# Mutating a minibinder against a transposase family protein

The target, a transposase family protein: MAKKTTQFDYEILVRYMLPKGMLDTFEVTNVDEECTGLYDETNTEIRILHINLDERDLRDDMWHDLKPNGFTEPRVFNDFPVREHKVALHVRRRRWLTEDGKNQLLDTPALIADGTSYSIEFAAFLKEMVGYLPSDGPMRGAILPD

The starting binder, a helical design of 72 residues: RLEELIELIEGLSPEDVRIAIRLFFSAYYLAKRGLKLSEEKLERIFYRLASSYPDEEAVVQFLRSLFDIFDQ

Here is the predicted structure of the unmutated complex.
């Protein structure tokens, strides 16, 4: 019973569409489509798939003293498009209070290319394809290949 | 065809499959905006992003299957 997934195991499919290892440390909390009403130069509507992800409880058994302290503000970055949509990942990390009352984030692999609003993998794709990274956020994806 | 894709996936590591699928969707997205990437360029990008390189023929066949879908 526990091994049978009632709603089709979307995690298996989504794992191939998200950054490497992301579902090991994050879970998808919401998926939302934005039809921007803006059109690119080819008269195609710019659409954005917003994927919200929250960091899982990554405390190991040795640090039971860490206390929950909510989540960070969402950090938004661009990842590979899916079909006809640009993809914006909205990522919240868990905050923890240490024994001495200091806020702490746990170590996780880097996801965003330093100094950009793109995932590491997508930034590498863009640099290889067009030779530069656009500096704007998800709304400029329709122009980015040039 | 699902069966053909499953066979190609079995020839690739999970990480290589992930990269190939992400490149597929990017190529689809770009084609819809009038910028068609060549197989050669997609293959080069794949090899720069993948951490382990599988059988070269499996990668080429997977990418060609994706292009055939788009060009239909």
């Amino acid at each position: 019973m526990a091994k049978k997934t009632t709603q089709f195991d979307y995690e298996i499919l989504v794992r191939y569409m998200l950054p490497k290892g992301m579902l090991d440390t994050f879970e998808v909390t919401n998926v939302d489509e934005e039809c921007t009403g803006l059109y690119d130069e080819t008269n195609t509507e710019i659409r954005i798939l917003h994927i919200n992800l929250d960091e899982r409880d990554l405390r190991d058994d040795m640090w039971h003293d860490l206390k929950p302290n909510g989540f960070t503000e969402p950090r938004v970055f661009n990842d590979f498009p899916v079909r006809e949509h640009k993809v914006a990942l909205h990522v919240r990390r868990r905050r923890w209070l240490t024994e001495d009352g200091k806020n702490q984030l746990l170590d996780t692999p880097a996801l965003i290319a330093d100094g950009t609003s793109y995932s590491i993998e997508f930034a590498a794709f863009l640099k290889e394809m067009v030779g530069y990274l656009p500096s704007d956020g998800p709304m400029r994806g329709a122009i980015l290949p040039d | 065809r699902l069966e053909e894709l499953i066979e190609l996936i079995e020839g690739l590591s999970p990480e290589d499959v992930r990269i190939a699928i992400r490149l597929f969707f990017s190529a689809y997205y770009l084609a819809k905006r009038g910028l068609k990437l060549s197989e050669e360029k997609l293959e080069r990008i794949f090899y720069r992003l993948a951490s382990s390189y599988p059988d070269e023929e499996a990668v080429v066949q997977f990418l060609r299957s994706l292009f055939d879908i788009f060009d239909q």

The site on the target combines helices and loops. It offers nonpolar surface at Tyr16, Met17, Phe80, Pro81, Phe125 and Met129, alongside the acidic Asp40, Asp79, Glu84, Glu121 and Glu128 and the basic Lys20, Arg83 and Lys86. All structures and binding effects described here are computed, not measured.

## Step 1: Glu15Gln and Tyr29Val

Both positions lie in the binder's second helix. The starting design cannot be placed reliably on the target, so their contacts are unknown. Taken together, the mutations are predicted to disfavor binding. The variant is just as hard to place, leaving no structural explanation, and the starting design stays.

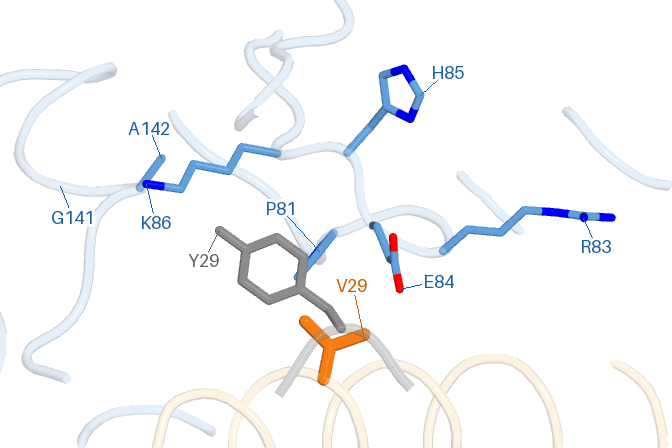
Tyr29Val, with the old side chain in gray, the new one in orange, and target residues including Pro81, Glu84 and Lys86 in blue. Only one of the repeated predictions is pictured each time, with dashes for its possible hydrogen bonds; some don't hold up in repeat predictions, and the text doesn't count them.

## Step 2: Ala27Phe

A small alanine in helix 2, with no known target partner, becomes a bulky aromatic residue. In the prediction, Ala27Phe appears to impair binding to the target. There is still no dependable complex to show why, and the mutation is dropped.

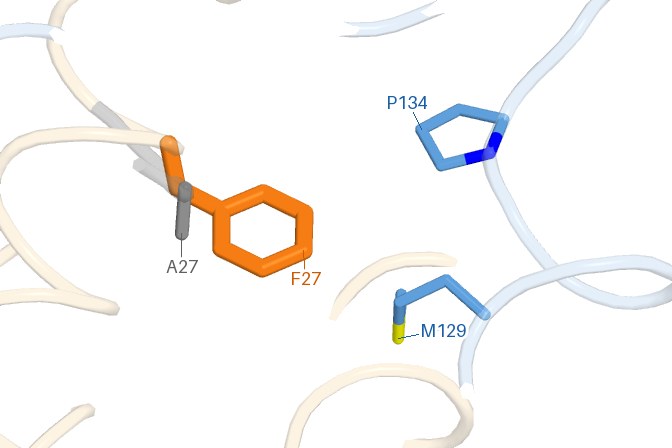
Ala27Phe with target Met129 and Pro134.

## Step 3: Glu15Asp and Tyr28Gln

This step shortens an acid and replaces an aromatic ring with an amide, both in helix 2 and neither with known contacts. The predicted verdict on the pair is improved binding.

The binder now takes a defined position, with Asp15 against target Lys20 and Gln28 making no lasting contact. Aspartate plausibly suits the lysine's positive charge, but glutamate is also negative, and removing the tyrosine may matter as much. Both mutations enter the best design so far.

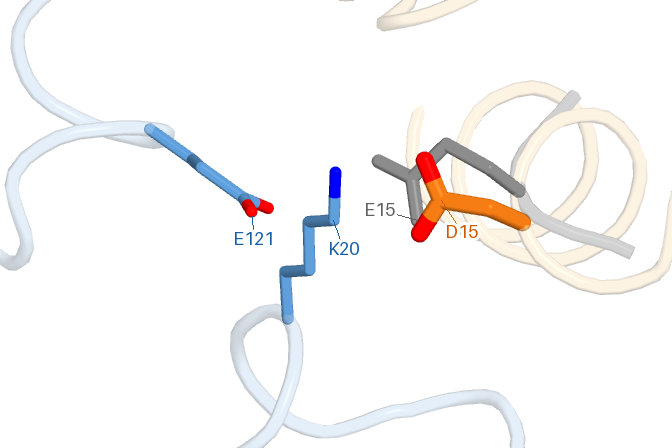
Glu15Asp with target Lys20 and Glu121.

## Step 4: Lys32Arg and Arg48Tyr

Binder Lys32 in helix 2 forms a salt bridge with target Glu84, and Arg48 in helix 3 forms one with target Glu128. The two mutations make predicted binding much weaker, and the binder's placement becomes uncertain. Arginine preserves the charge at 32, whereas tyrosine removes it at 48. That makes the Glu128 bridge the likelier loss, though neither mutation is isolated. Both are dropped.

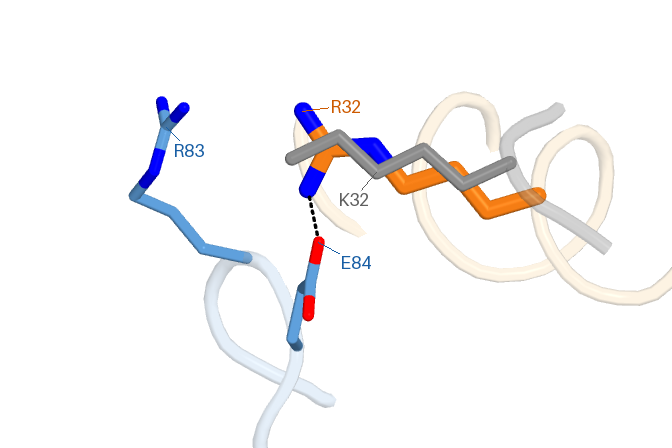
Lys32Arg with target Arg83 and Glu84.

## Step 5: Ile6Arg, Asp15Asn and Leu35Ala

Binder Ile6 in helix 1 rests on target Tyr16, Asp15 meets target Lys20, and the loop residue Leu35 lies against target Leu133 and Pro134. Bearing these substitutions, the binder is expected to bind less strongly. Its new contacts cannot be assigned. Losing nonpolar packing or the charge beside the lysine could each contribute, and none of the three is kept.

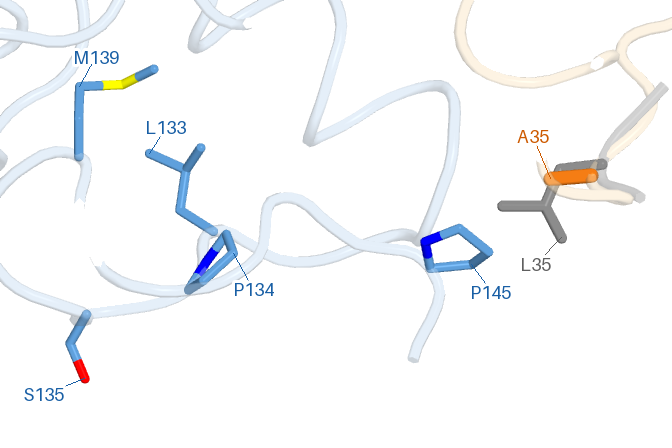
Leu35Ala with target residues including Leu133, Pro134 and Met139.

## Step 6: Phe25Trp, Ser26Phe and Tyr29Leu

All three sit in helix 2. Phe25 contacts target Met17, Val82 and Arg83; Ser26 contacts target Pro81 and Phe125; and Tyr29 spans target Pro81, Glu84, His85 and Lys86. Taken as a set, the mutations appear to strongly disfavor binding in the model and are discarded.

No reliable bound arrangement emerges. Larger rings at 25 and 26 may crowd a close-fitting surface, while leucine may cover less of it than tyrosine.

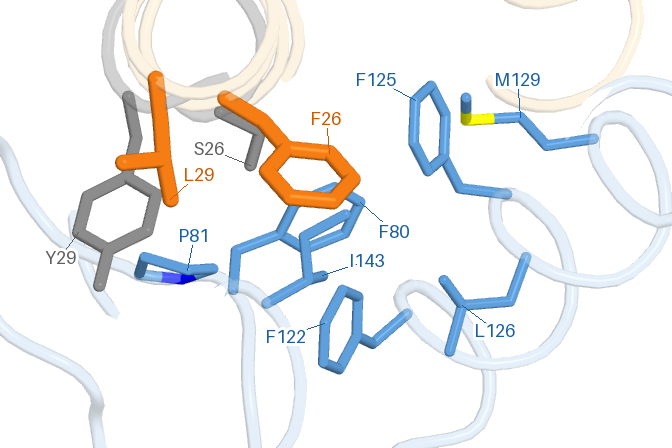
Ser26Phe and Tyr29Leu with target residues including Phe80, Pro81, Phe125 and Ile143.

## Step 7: Ile45Gly

Binder Ile45 in helix 3 sits against target Phe125 and Glu128. Ile45Gly is predicted to impair binding to the target.

Glycine only grazes target Glu128 and Met129. Binder Ser26 gains contact with target Phe80, but binder Arg22, Tyr29 and Leu30 lose their packing against target Leu18, Glu84 and Met129, respectively. Removing the side chain probably leaves a gap and may loosen the helix. Ile45 stays.

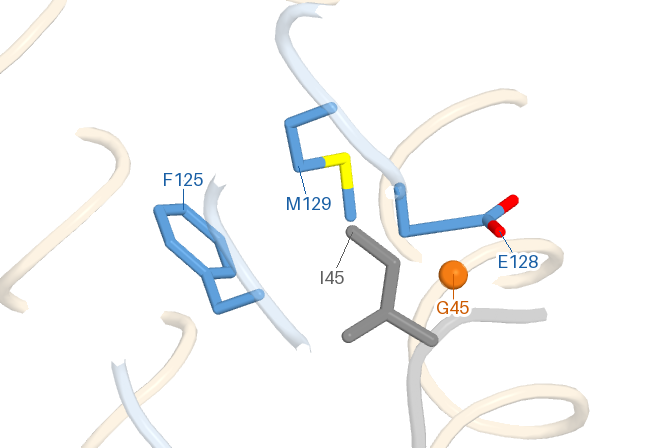
Ile45Gly with target Phe125, Glu128 and Met129.

## Step 8: Phe25Asn, Tyr29Ala and Arg48Lys

Binder Phe25 and Tyr29 together cover target Met17 and the stretch from Pro81 to Lys86, while Arg48 pairs with target Glu128. The computed verdict is greatly reduced binding, with no trustworthy geometry for the complex. Since lysine retains the positive charge, the loss of two aromatic rings seems the more likely cause. The best design so far is unchanged.

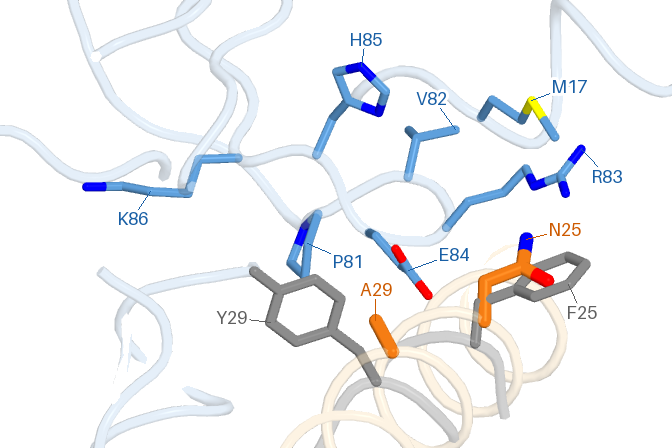
Tyr29Ala and Phe25Asn with target Met17 and Pro81 through Lys86.

## Step 9: Ile19Val and Leu49Tyr

Binder Ile19 in helix 2 brushes target Glu121, and Leu49 in helix 3 leans on target Ala124. The pair makes modelled binding much weaker and is set aside. The new contacts are unresolved. Tyrosine may be too long and polar to fit against the target helix, although an effect of the valine cannot be excluded.

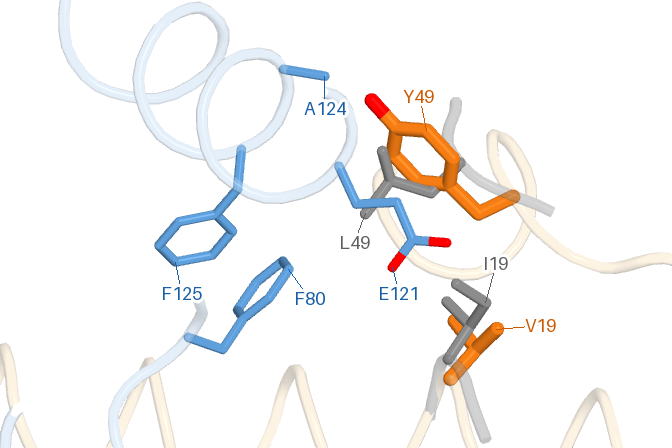
Leu49Tyr and Ile19Val with target Phe80, Glu121, Ala124 and Phe125.

## Step 10: Tyr29Ala

This mutation removes the binder ring that lies across target Pro81, Glu84, His85 and Lys86. Bearing Tyr29Ala alone, the binder is predicted to bind far less strongly, and it no longer settles in a clear position. The broad tyrosine side chain is probably an anchor, which fits the poorer predictions for the earlier combinations with valine, leucine or alanine here. Tyr29 is retained.

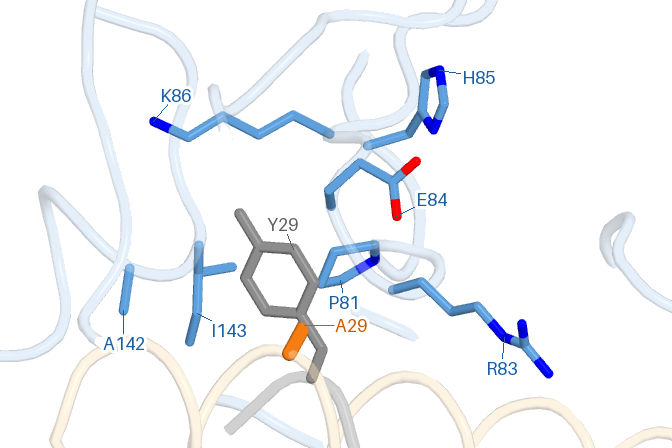
Tyr29Ala with target residues including Pro81, Glu84, His85 and Lys86.

## Step 11: Arg1Tyr and Phe70Pro

Arg1, at the binder's N-terminus, has no consistent target partner, and Phe70 in helix 4 only just reaches target Arg83. Taken together, the mutations are predicted to disfavor binding heavily. The complex becomes ill-defined, and such marginal contacts do not explain the drop. Proline, which lacks a backbone NH, may disrupt helix 4. Neither change is kept.

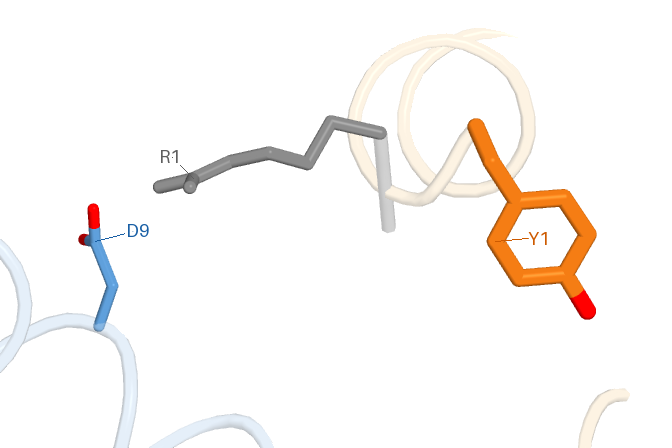
Arg1Tyr with target Asp9.

## Step 12: Asp15Asn and Leu35Phe

Binder Asp15 adjoins target Lys20, and Leu35 contacts target Leu133 and Pro134. In the model, this pair appears to impair binding, leaving the binder's position in doubt. Asp15Asn is shared with step 5, which suggests that the negative charge is useful. Both variants also replace Leu35, however, so a preference for leucine fits equally well. Both mutations are dropped.

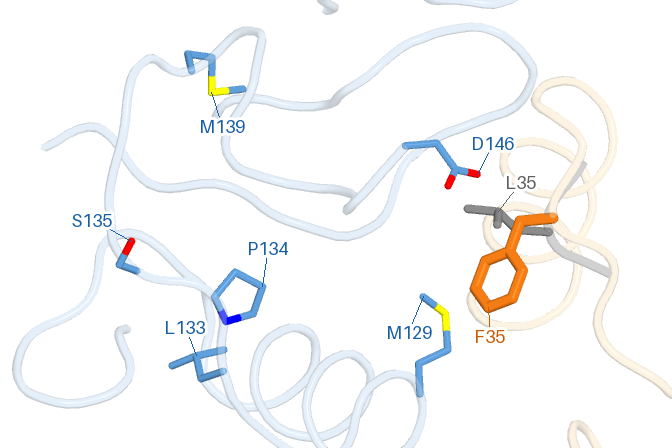
Leu35Phe with target residues including Met129, Leu133 and Pro134.

## Step 13: Ser26Gly

Binder Ser26 in helix 2 presses against target Pro81 and Phe125. The predicted verdict on Ser26Gly is greatly improved binding.

Glycine makes only light contact with target Phe80, Pro81 and Phe125, while binder Leu35 and Leu42 now both reach target Met129. Binder Arg22 loses a hydrogen bond to the backbone of target Leu18, and Tyr29 loses contact with target Glu84. Glycine usually costs helix stability, but removing a hydroxyl from this tight, nonpolar spot may let the binder seat better. This becomes the best design so far.

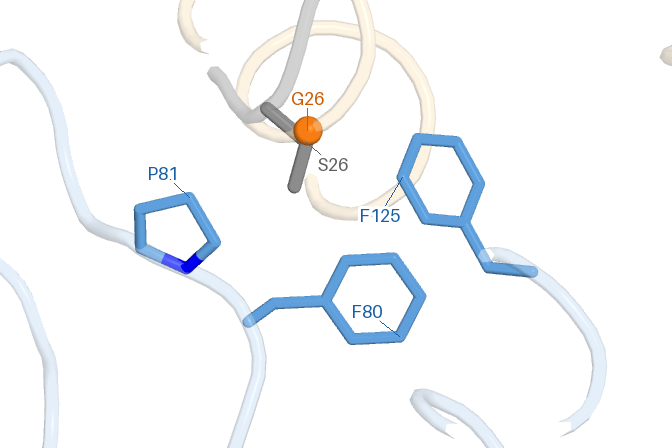
Ser26Gly with target Phe80, Pro81 and Phe125.

## Step 14: Phe25Ser, Lys32Ile and Leu42Phe

Binder Phe25 lies against target Met17, Val82 and Arg83, Lys32 pairs with target Glu84, and Leu42 in helix 3 contacts target Met129. The three mutations make predicted binding much weaker.

Ser25 scarcely reaches target Met17 and Pro81, and Ile32 trades the salt bridge for a glancing contact with target Asp40. Phe42 still meets target Met129, so the lost ring at 25 and the lost charge at 32 are the likelier causes. None is carried forward.

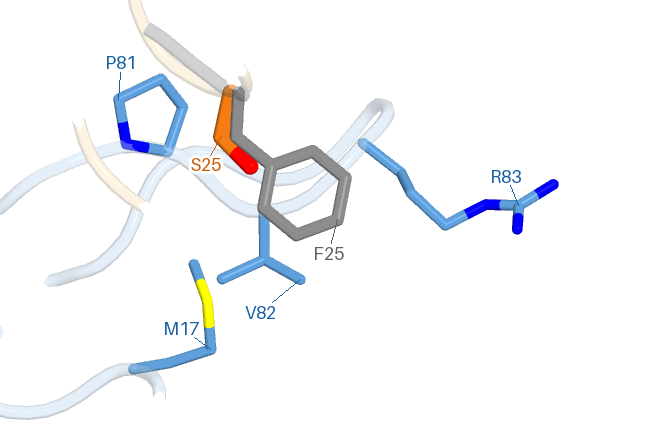
Phe25Ser with target Met17, Pro81, Val82 and Arg83.

## Step 15: Gln28Arg and Lys32Arg

In binder helix 2, Gln28 has no persistent contact and Lys32 bridges to target Glu84. Bearing both arginines, the binder is expected to bind with about the same strength.

Arg28 also finds no regular partner. Arg32 exchanges the salt bridge for contacts with target Asp40 and Thr42, and its backbone hydrogen-bonds to that of target Glu41. Binder Ile9 gains contact with target Tyr16, and binder Lys36 gains a salt bridge with target Glu41. The gains and the loss may roughly cancel, and the step 13 design stays.

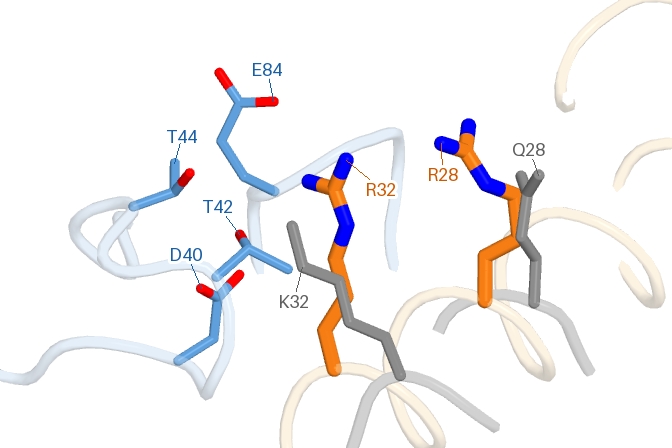
Lys32Arg and Gln28Arg with target Asp40, Thr42, Thr44 and Glu84.

## Step 16: Gln28Arg, Lys32Arg and Arg33Gln

The same two mutations return with a third in helix 2. Beforehand, binder Gln28 is unengaged, Lys32 pairs with target Glu84, and Arg33 pairs with target Asp40. Taken together, the three are predicted to favor binding.

Arg32 now forms salt bridges with both target Asp40 and Glu84, plus a hydrogen bond to target Thr44. Gln33 rests on target Leu144, Tyr29 picks up target Glu84 and Ile143, and Arg28 remains free. Only Arg33Gln separates this variant from step 15, so it makes the difference in this background, perhaps by leaving the target's Asp40 available to Arg32. All three mutations are kept.

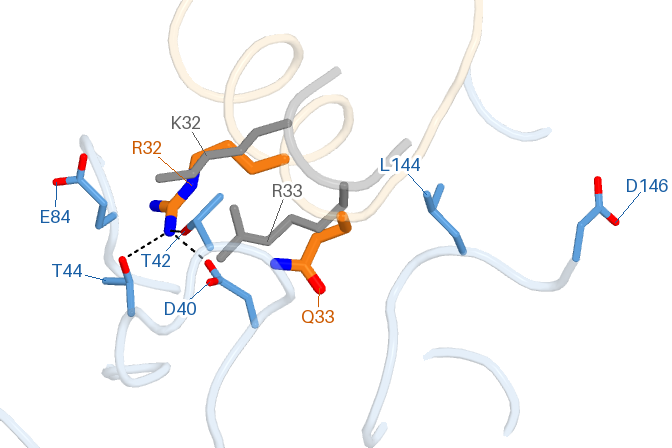
Lys32Arg and Arg33Gln with target residues including Asp40, Thr44, Glu84 and Leu144.

## Step 17: Ala27Phe and Leu35Met

Binder Ala27 lightly contacts target Phe125 and Met129, and Leu35 lies against the same methionine. The pair appears to impair computed binding to the target.

Both new side chains contact target Met129, but binder Ile21 loses target Tyr16, and binder Tyr29 and Arg32 both lose target Glu84. Extra bulk at 27 may shift helix 2, in keeping with step 2, although Leu35Met could contribute. Neither is kept.

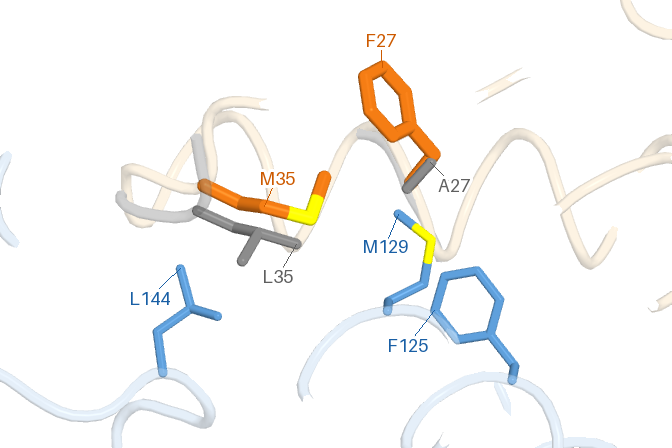
Leu35Met and Ala27Phe with target Phe125, Met129 and Leu144.

## The final design

The best design overall comes from step 16: RLEELIELIEGLSPDDVRIAIRLFFGARYLARQGLKLSEEKLERIFYRLASSYPDEEAVVQFLRSLFDIFDQ

It differs from the start by Glu15Asp, Ser26Gly, Tyr28Arg, Lys32Arg and Arg33Gln. Its predicted binding is far better, and its interface is modelled with confidence.

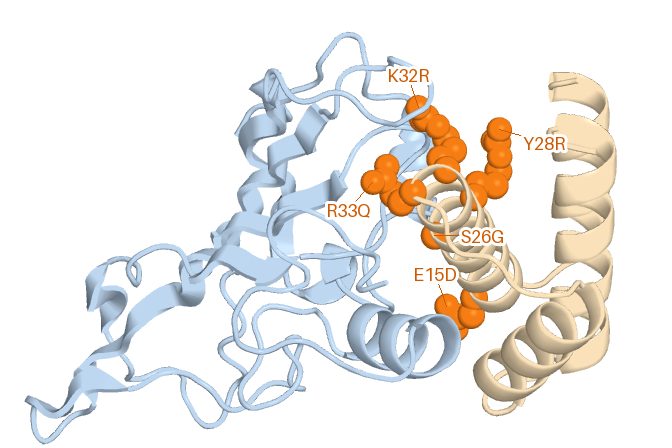
The final complex, with the target in pale blue, the binder in pale orange, and side chains that differ from the start as orange spheres.

## What this target wants from a binder

The predictions favor an interface carried by binder helix 2, with aromatic residues at 25 and 29 covering target Met17 and the Pro81 to Lys86 stretch. Between them they favor glycine at 26, facing target Pro81 and Phe125. Single mutations support Tyr29 and Gly26, while the case for Phe25 rests on combined changes. Nonpolar side chains at binder positions 23, 30, 35, 37, 42, 45 and 49 cover the target helix around Phe125 and Met129, with direct support for Ile45.

Around this core, the predictions favor complementary charges: binder Asp15 for target Lys20, Arg22 for target Asp79 and Glu121, and Arg48 for target Glu128. Binder Arg32 engages target Asp40 and Glu84 when its neighbor at 33 is a neutral glutamine.

The changes to avoid, on these predictions, are trimming binder Tyr29 or Ile45 and placing a bulky ring at 27. Combined mutations also argue, less certainly, against large rings at 26 or 49, replacing Leu35, removing the charges at 15, 32 or 48, and putting proline in helix 4.